Side-chain changes in a nanobody modelled against a DUF503 domain-containing protein

A tyrosine in a loop, next to a helical stretch rich in lysine and arginine, is the most distinctive residue of the site examined here. The target is a DUF503 domain-containing protein from Eubacteriales, and the sequence used may be a single domain of it. The binder is a nanobody (VHH) of 114 residues. Nothing has been tested at the bench, so all structures and all effects on binding are computed predictions.

Target sequence: MCTVGFITIHIPYAQSLKEKRRVVKSVIARTIGKFSVSCIEADYCDLWQKAMIGIGYVSSDQGQADKIENRIRAFYEEFGEFEILDMSFEKFTV

Starting nanobody sequence: QVQLQESGGGLVQAGGSLRLSCAASGSIDSDALMGWYRQAPGKQREFVAISLTSGTGYAGSVKGRFTISRDNAKNTVYLQMNSLEPEDTAVYYCNVIDDDGEYWGQGTQVTVSA

Structure prediction before any mutation:
Amino acid sequence: MCTVGFITIHIPYAQSLKEKRRVVKSVIARTIGKFSVSCIEADYCDLWQKAMIGIGYVSSDQGQADKIENRIRAFYEEFGEFEILDMSFEKFTV
Amino acid sequence: QVQLQESGGGLVQAGGSLRLSCAASGSIDSDALMGWYRQAPGKQREFVAISLTSGTGYAGSVKGRFTISRDNAKNTVYLQMNSLEPEDTAVYYCNVIDDDGEYWGQGTQVTVSA
């Protein structure tokens, strides 16, 4: 089973693309350091205060996929340096 | 490589003040992001404050009580903490983000007694 998640964040204090990218780079590094997932900036790369974080992982069943999703949601809700605008996860059987 | 050293932590009574300092050794970009995070026992490390080239950001729980500032000539970031509460008790970590990566200090303990 494969899971793909997208988390859209708002970084109200960023005042340049360089500042936003530094924050996003840190968010991605912390995500990869905490979870066994693929993680990238998936959209809004040209906006100063908005980014979409793309996350992908595999699991043995839906129960495990949901457990990992819940841990990821909690992890992002506990940040503080940004606002969560949206989180969506989809699961696929292959 | 950048090394960060925090100082200024300690024990203080509720309502008191402390000033944390974090000196960076090595070369950092003049527009690096410098900030403070904290971690209480049994909790996840949480954002406190960040200093950008032109702005500052604060966690809602510290806004109005804490002030971040920086001295680029000394590669140092400061956190002035006023009106301290027992809930502010944590290890405070300095953070620097530049083009080469993200760097963390070893932490300084702040303890606020009732």

Residues are numbered sequentially along each chain, not by an antibody scheme. CDR1, CDR2 and CDR3 are the nanobody's variable loops, and the framework supports them. Each candidate is made from, and compared with, the parent sequence, meaning the best design up to that point. The starting nanobody is not placed reliably on the target, so its residues have no contacts that can be assigned.

The first candidate combines Leu33Phe in CDR1 with Ser54Gly in CDR2, enlarging a hydrophobic side chain and removing a hydroxyl group. It is predicted to bind more weakly than the parent sequence. Its placement is also uncertain, and the two changes cannot be judged separately.

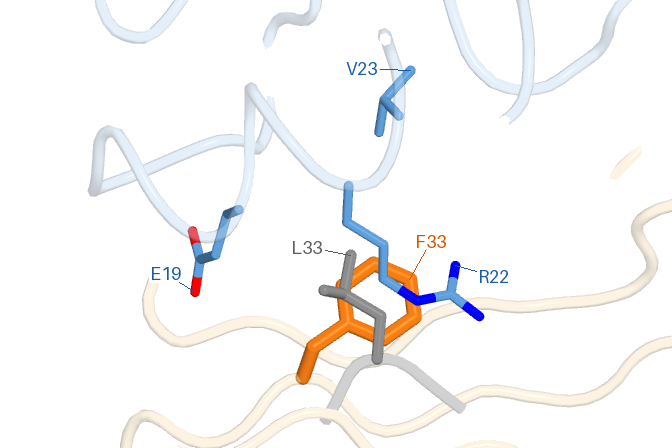
Leu33Phe with target Glu19, Arg22 and Val23; in the close-ups the old side chain is gray, the new one orange and the target's residues blue. Dashes in these pictures mark polar contacts in a single prediction; a bond that most other predictions lack is treated as absent in the text.

Asp31Asn, in CDR1, replaces a carboxylate with a neutral amide of similar size. Predicted affinity falls. Losing a negative charge could be costly against a basic surface, but without a dependable model of the complex this is conjecture.

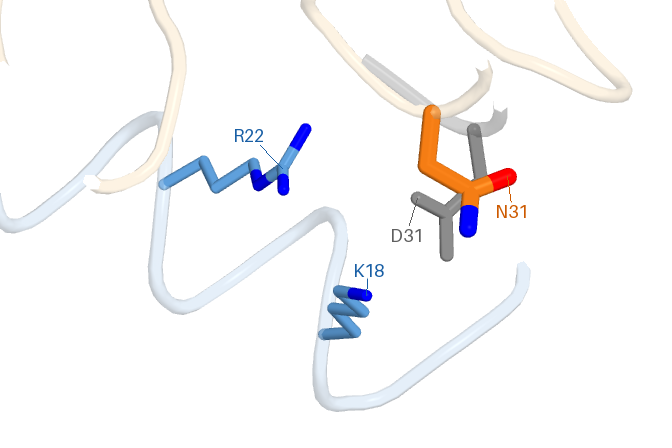
Asp31Asn shown with target Lys18 and Arg22.

In CDR2, Ile50Thr makes a branched hydrophobic side chain smaller and more polar. The predicted effect is negative. The nanobody still has no settled position, so no contact explains the result.

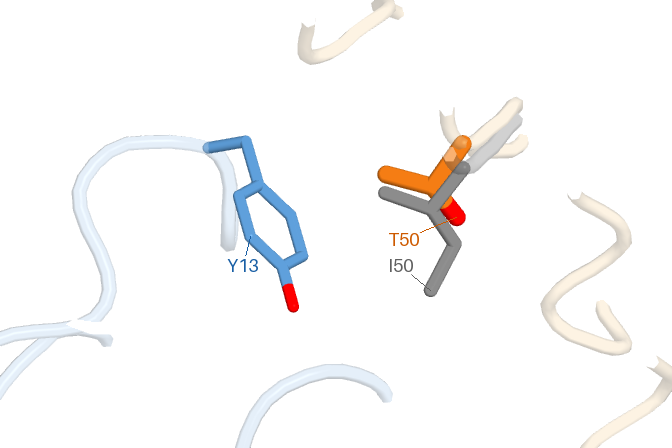
Ile50Thr shown with target Tyr13.

Leu33Tyr puts an aromatic ring with a hydroxyl group into CDR1. This candidate is inferior by the score, and its docking remains uncertain. Both aromatic replacements for Leu33 have thus appeared in less favorable designs, although only tyrosine has been tried alone at this stage.

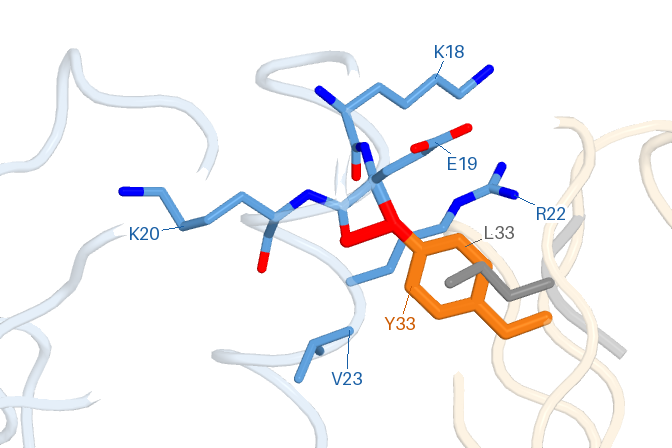
Leu33Tyr shown with target Lys18, Glu19, Lys20, Arg22 and Val23.

The next candidate pairs Leu52Arg, which adds a positive charge to CDR2, with Asp99Glu, which lengthens an acidic side chain in CDR3. It is expected to be a weaker binder. No trustworthy interface emerges, and either change could be responsible.

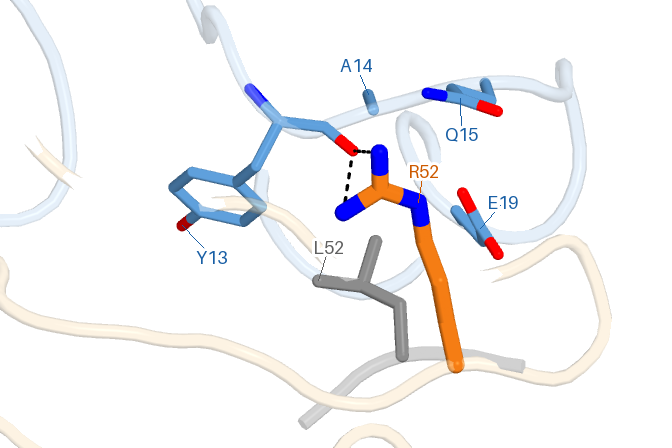
Leu52Arg shown with target Tyr13, Ala14, Gln15 and Glu19.

Asp99Asn neutralizes the same CDR3 position while preserving its length. Predicted affinity falls here too. The outcome resembles that of Asp31Asn, but the binding geometry is again too doubtful to supply a reason.

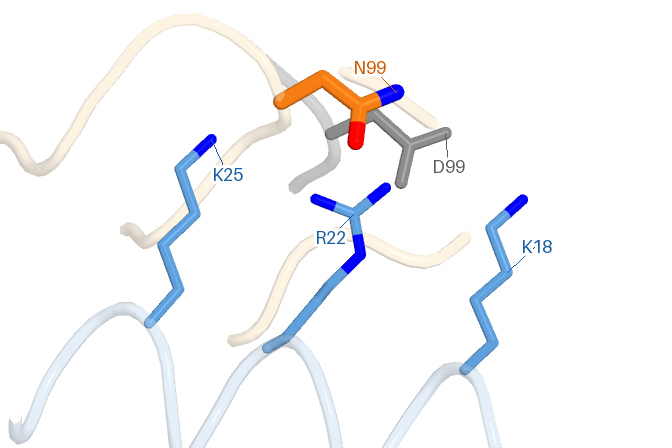
Asp99Asn shown with target Lys18, Arg22 and Lys25.

At the neighboring position, Asp98Tyr exchanges a small acid for a large, neutral aromatic group. The predicted effect is negative, and the complex is still poorly defined. The parent sequence remains the starting design.

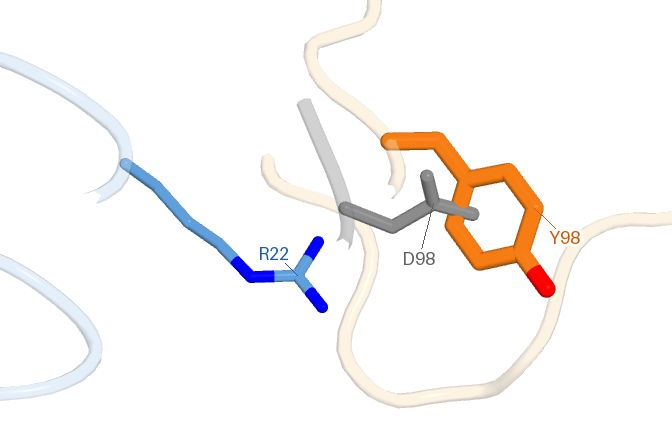
Asp98Tyr shown with target Arg22.

Ile97Phe, also in CDR3, replaces a branched aliphatic side chain with a flat ring. The candidate is predicted to bind far more tightly, and the nanobody now takes a well-defined position. Phe97 lies against the target helix at Arg22, Lys25, Ser26 and Ala29. Although this surface is largely polar, the carbon chains of arginine and lysine, together with the small serine and alanine, can form a bed for a ring. Phenylalanine probably covers it better than isoleucine can. Ile97Phe is carried forward in the new parent sequence.

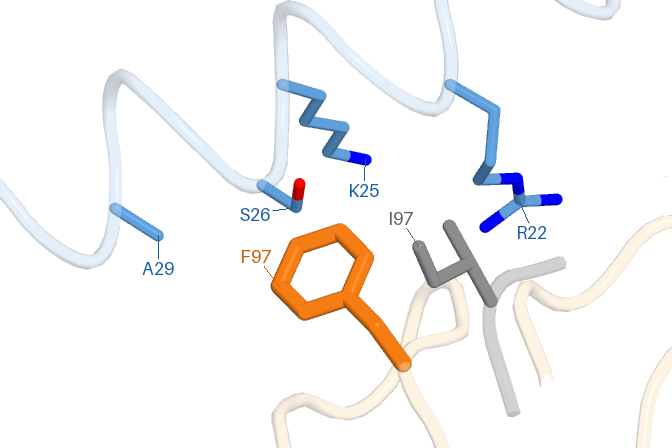
Ile97Phe shown with target Arg22, Lys25, Ser26 and Ala29.

Phe97Asn substitutes a short amide for the ring that rests on those helical residues. Predicted affinity falls. Asn97 forms a hydrogen bond to target Ser26, but the packing is gone, and framework Tyr37 of the nanobody loses its hydrogen bond to target Arg30. The new polar contact apparently does not repay the loss of a broad nonpolar one.

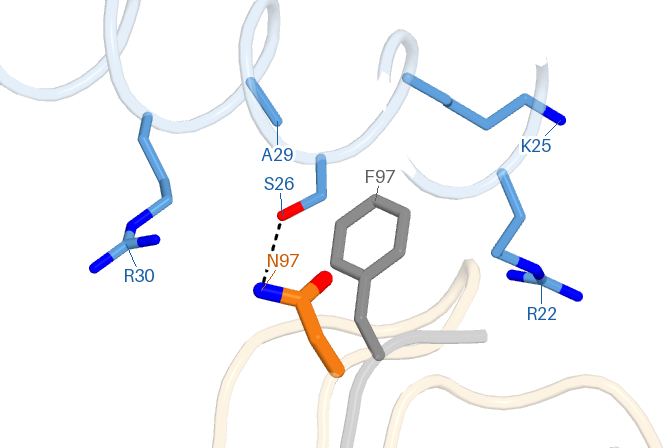
Phe97Asn shown with target Arg22, Lys25, Ser26, Ala29 and Arg30.

Leu33Phe is next tried alone, in a parent sequence where Leu33 sits against target Arg22 and Val23. The candidate is expected to be a much weaker binder. Phe33 keeps Arg22 but touches Ser26 in place of Val23. Elsewhere, nanobody Leu52 loses contact with target Ala14, while nanobody Glu102 gains packing on target Arg30. A ring may fit poorly in the space that leucine occupies and shift the interface, which would agree with the earlier phenylalanine and tyrosine candidates at this position.

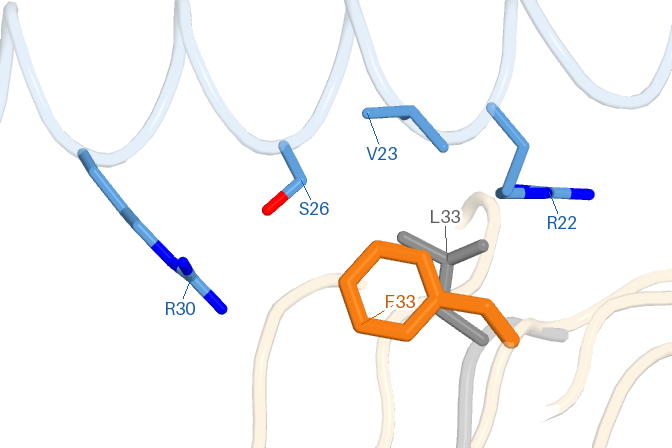
Leu33Phe shown with target Arg22, Val23, Ser26 and Arg30.

Asp29Glu in CDR1 is then combined with Phe97Gln. In the parent sequence, Asp29 forms a salt bridge with target Arg22, and Phe97 covers the helix from Arg22 to Ala29. The combination is inferior by the score. Glu29 retains the salt bridge, whereas Gln97 trades the packing for a hydrogen bond to Ser26, just as asparagine does. Loss of the ring is the likelier cause, though a cost from Asp29Glu cannot be excluded.

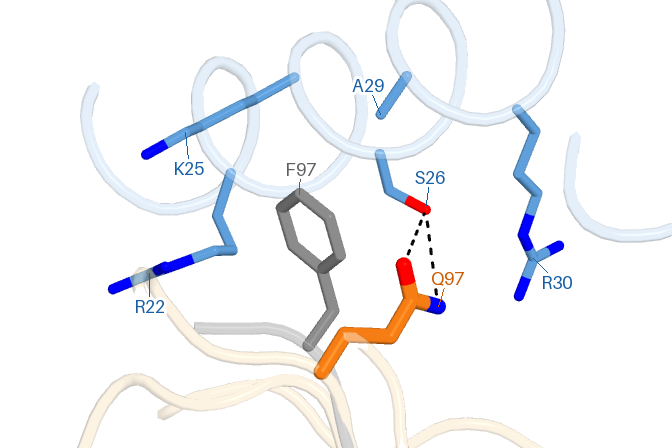
Phe97Gln shown with target Arg22, Lys25, Ser26, Ala29 and Arg30.

Asp31Glu lengthens a CDR1 residue that lies against target Lys18 and forms salt bridges with both Lys18 and Arg22. Predicted affinity is essentially unchanged, and Asp31 is kept. Glu31 preserves both interactions with Lys18 but gives up the bridge to Arg22. Taken with Asp31Asn, this suggests that charge matters more than exact reach here, although the asparagine result comes from an unreliably placed design.

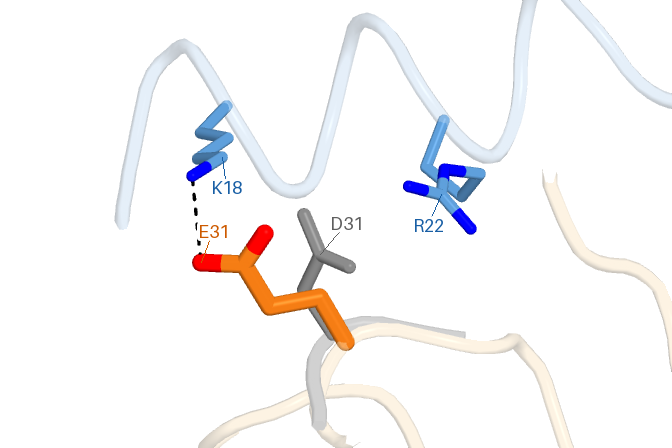
Asp31Glu shown with target Lys18 and Arg22.

Gly55Ser and Gly57His together add side chains to CDR2. In the parent sequence, the backbone of Gly55 forms a hydrogen bond to target Glu19, and Gly57 only grazes target Tyr13. The predicted effect is positive. Ser55 keeps the backbone bond, adds a side-chain hydrogen bond to Glu19, rests against Tyr13 and bonds to its backbone. His57 packs against Tyr13 and target Glu81 and forms a hydrogen bond to the backbone of target Gly80.

Other nanobody residues adjust as well. Ile50 gains packing on Glu81, Ser54 a hydrogen bond to Glu19 and Glu102 packing on Arg30, while Leu52 leaves Ala14 and Thr53 loses its contacts with Glu19. The new side chains probably fill space beside the target's loops that glycine leaves empty, while offering polar groups to the partners there. Neither can be credited alone, and both pass into the parent sequence.

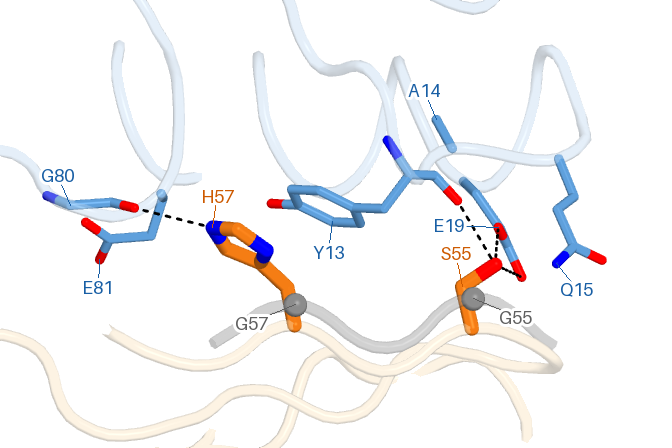
Gly55Ser and Gly57His shown with target Tyr13, Ala14, Gln15, Glu19, Gly80 and Glu81.

Glu102Arg reverses the charge of a CDR3 residue that lies against target Arg30 and forms a salt bridge with it. Predicted affinity falls sharply. Arg102 still touches Arg30 and forms a hydrogen bond to target Ser26, but two positive groups now sit close together. Nanobody Asn95 also loses its hydrogen bond to Arg30, while Thr53 regains a backbone bond to target Glu19. Repulsion in place of attraction is the most plausible explanation.

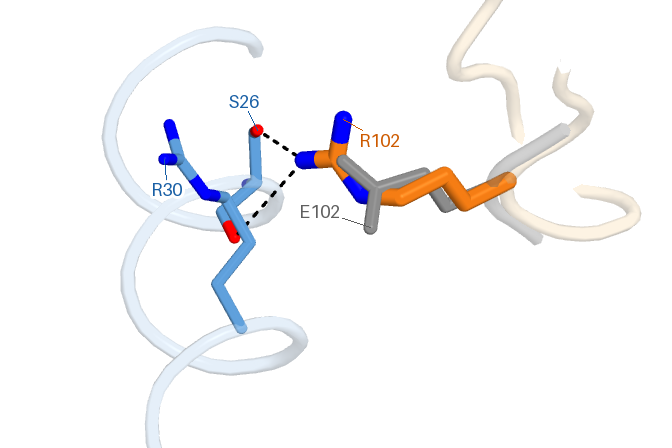
Glu102Arg shown with target Ser26 and Arg30.

Asp98Glu extends a CDR3 side chain that makes only marginal contact with target Arg22. The predicted effect is neutral, and the parent sequence stands. Glu98 likewise just brushes Arg22. Either acid seems acceptable at this peripheral position, but the earlier Asp98Tyr result cautions against assuming that any residue would do.

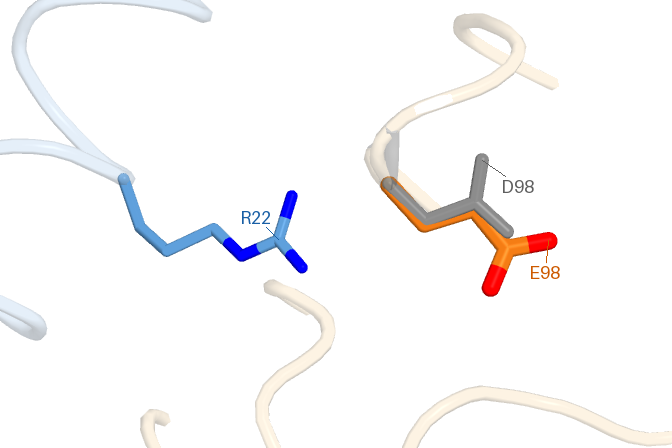
Asp98Glu shown with target Arg22.

Ser55His in CDR2 and Asn95Tyr at the base of CDR3 enlarge two small polar residues. Ser55 engages target Tyr13 and Glu19, and Asn95 forms a hydrogen bond to target Arg30. The candidate is predicted to bind much more weakly. His55 retains a side-chain bond to Glu19 but loses the backbone bond and leaves Tyr13 for target Gln15. Tyr95 packs on and bonds to target Ser26 instead of engaging Arg30. Nanobody Glu102 loses both its salt bridge and its packing with Arg30, and Ile50 loses contact with target Glu81. The larger rings probably disturb closely fitted polar networks, but the cost cannot be divided between them.

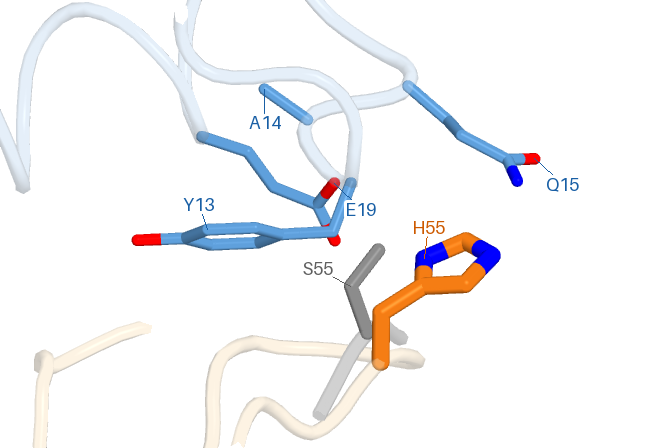
Ser55His shown with target Tyr13, Ala14, Gln15 and Glu19.

The best design overall carries Gly55Ser, Gly57His and Ile97Phe. It is far superior to the starting nanobody by the score, and its interface is modelled with confidence.

Final nanobody sequence: QVQLQESGGGLVQAGGSLRLSCAASGSIDSDALMGWYRQAPGKQREFVAISLTSSTHYAGSVKGRFTISRDNAKNTVYLQMNSLEPEDTAVYYCNVFDDDGEYWGQGTQVTVSA

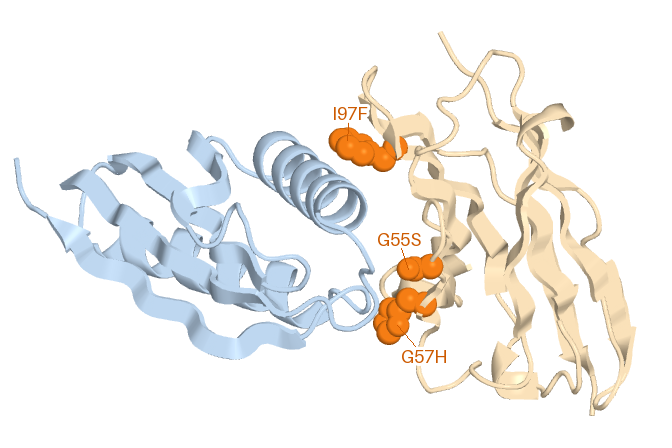
The whole final complex, with the target in pale blue, the nanobody in pale orange and the side chains that differ from the start as orange spheres.

Against this target, the predictions favor a binder that covers the basic helix and also reaches the neighboring loops. On the helix they favor an aromatic ring at nanobody position 97, lying over target Lys25, Ser26 and Ala29 in the final model, and leucine at position 33 against Arg22 and Val23. Acidic side chains suit the surrounding positive charges: Asp31 pairs with target Lys18 and Arg22, Asp99 with Arg22, and Glu102 with Arg30. Nanobody Asn95 adds a hydrogen bond to Arg30. The framework contributes too, with Tyr37 on Arg30 and Glu81, Trp104 on Arg30, and Phe47 on Gly80 and Glu81, although none of these three is varied.

On the loop side, the predictions favor small hydrogen-bonding residues facing target Glu19, as at Ser54 and Ser55, and side chains that pack around target Tyr13, as at Ile50, Leu52 and His57. The support for Ser55 and His57 applies to them as a pair. Glutamate is tolerated in place of aspartate at positions 31 and 98, with no predicted gain. The changes to avoid are a positive charge at position 102, an aromatic ring at 33, an amide in place of the ring at 97, and joint enlargement of 55 and 95. More tentatively, because those models are uncertain, the predictions also argue against removing the charge at 31, 98 or 99 or putting threonine at 50.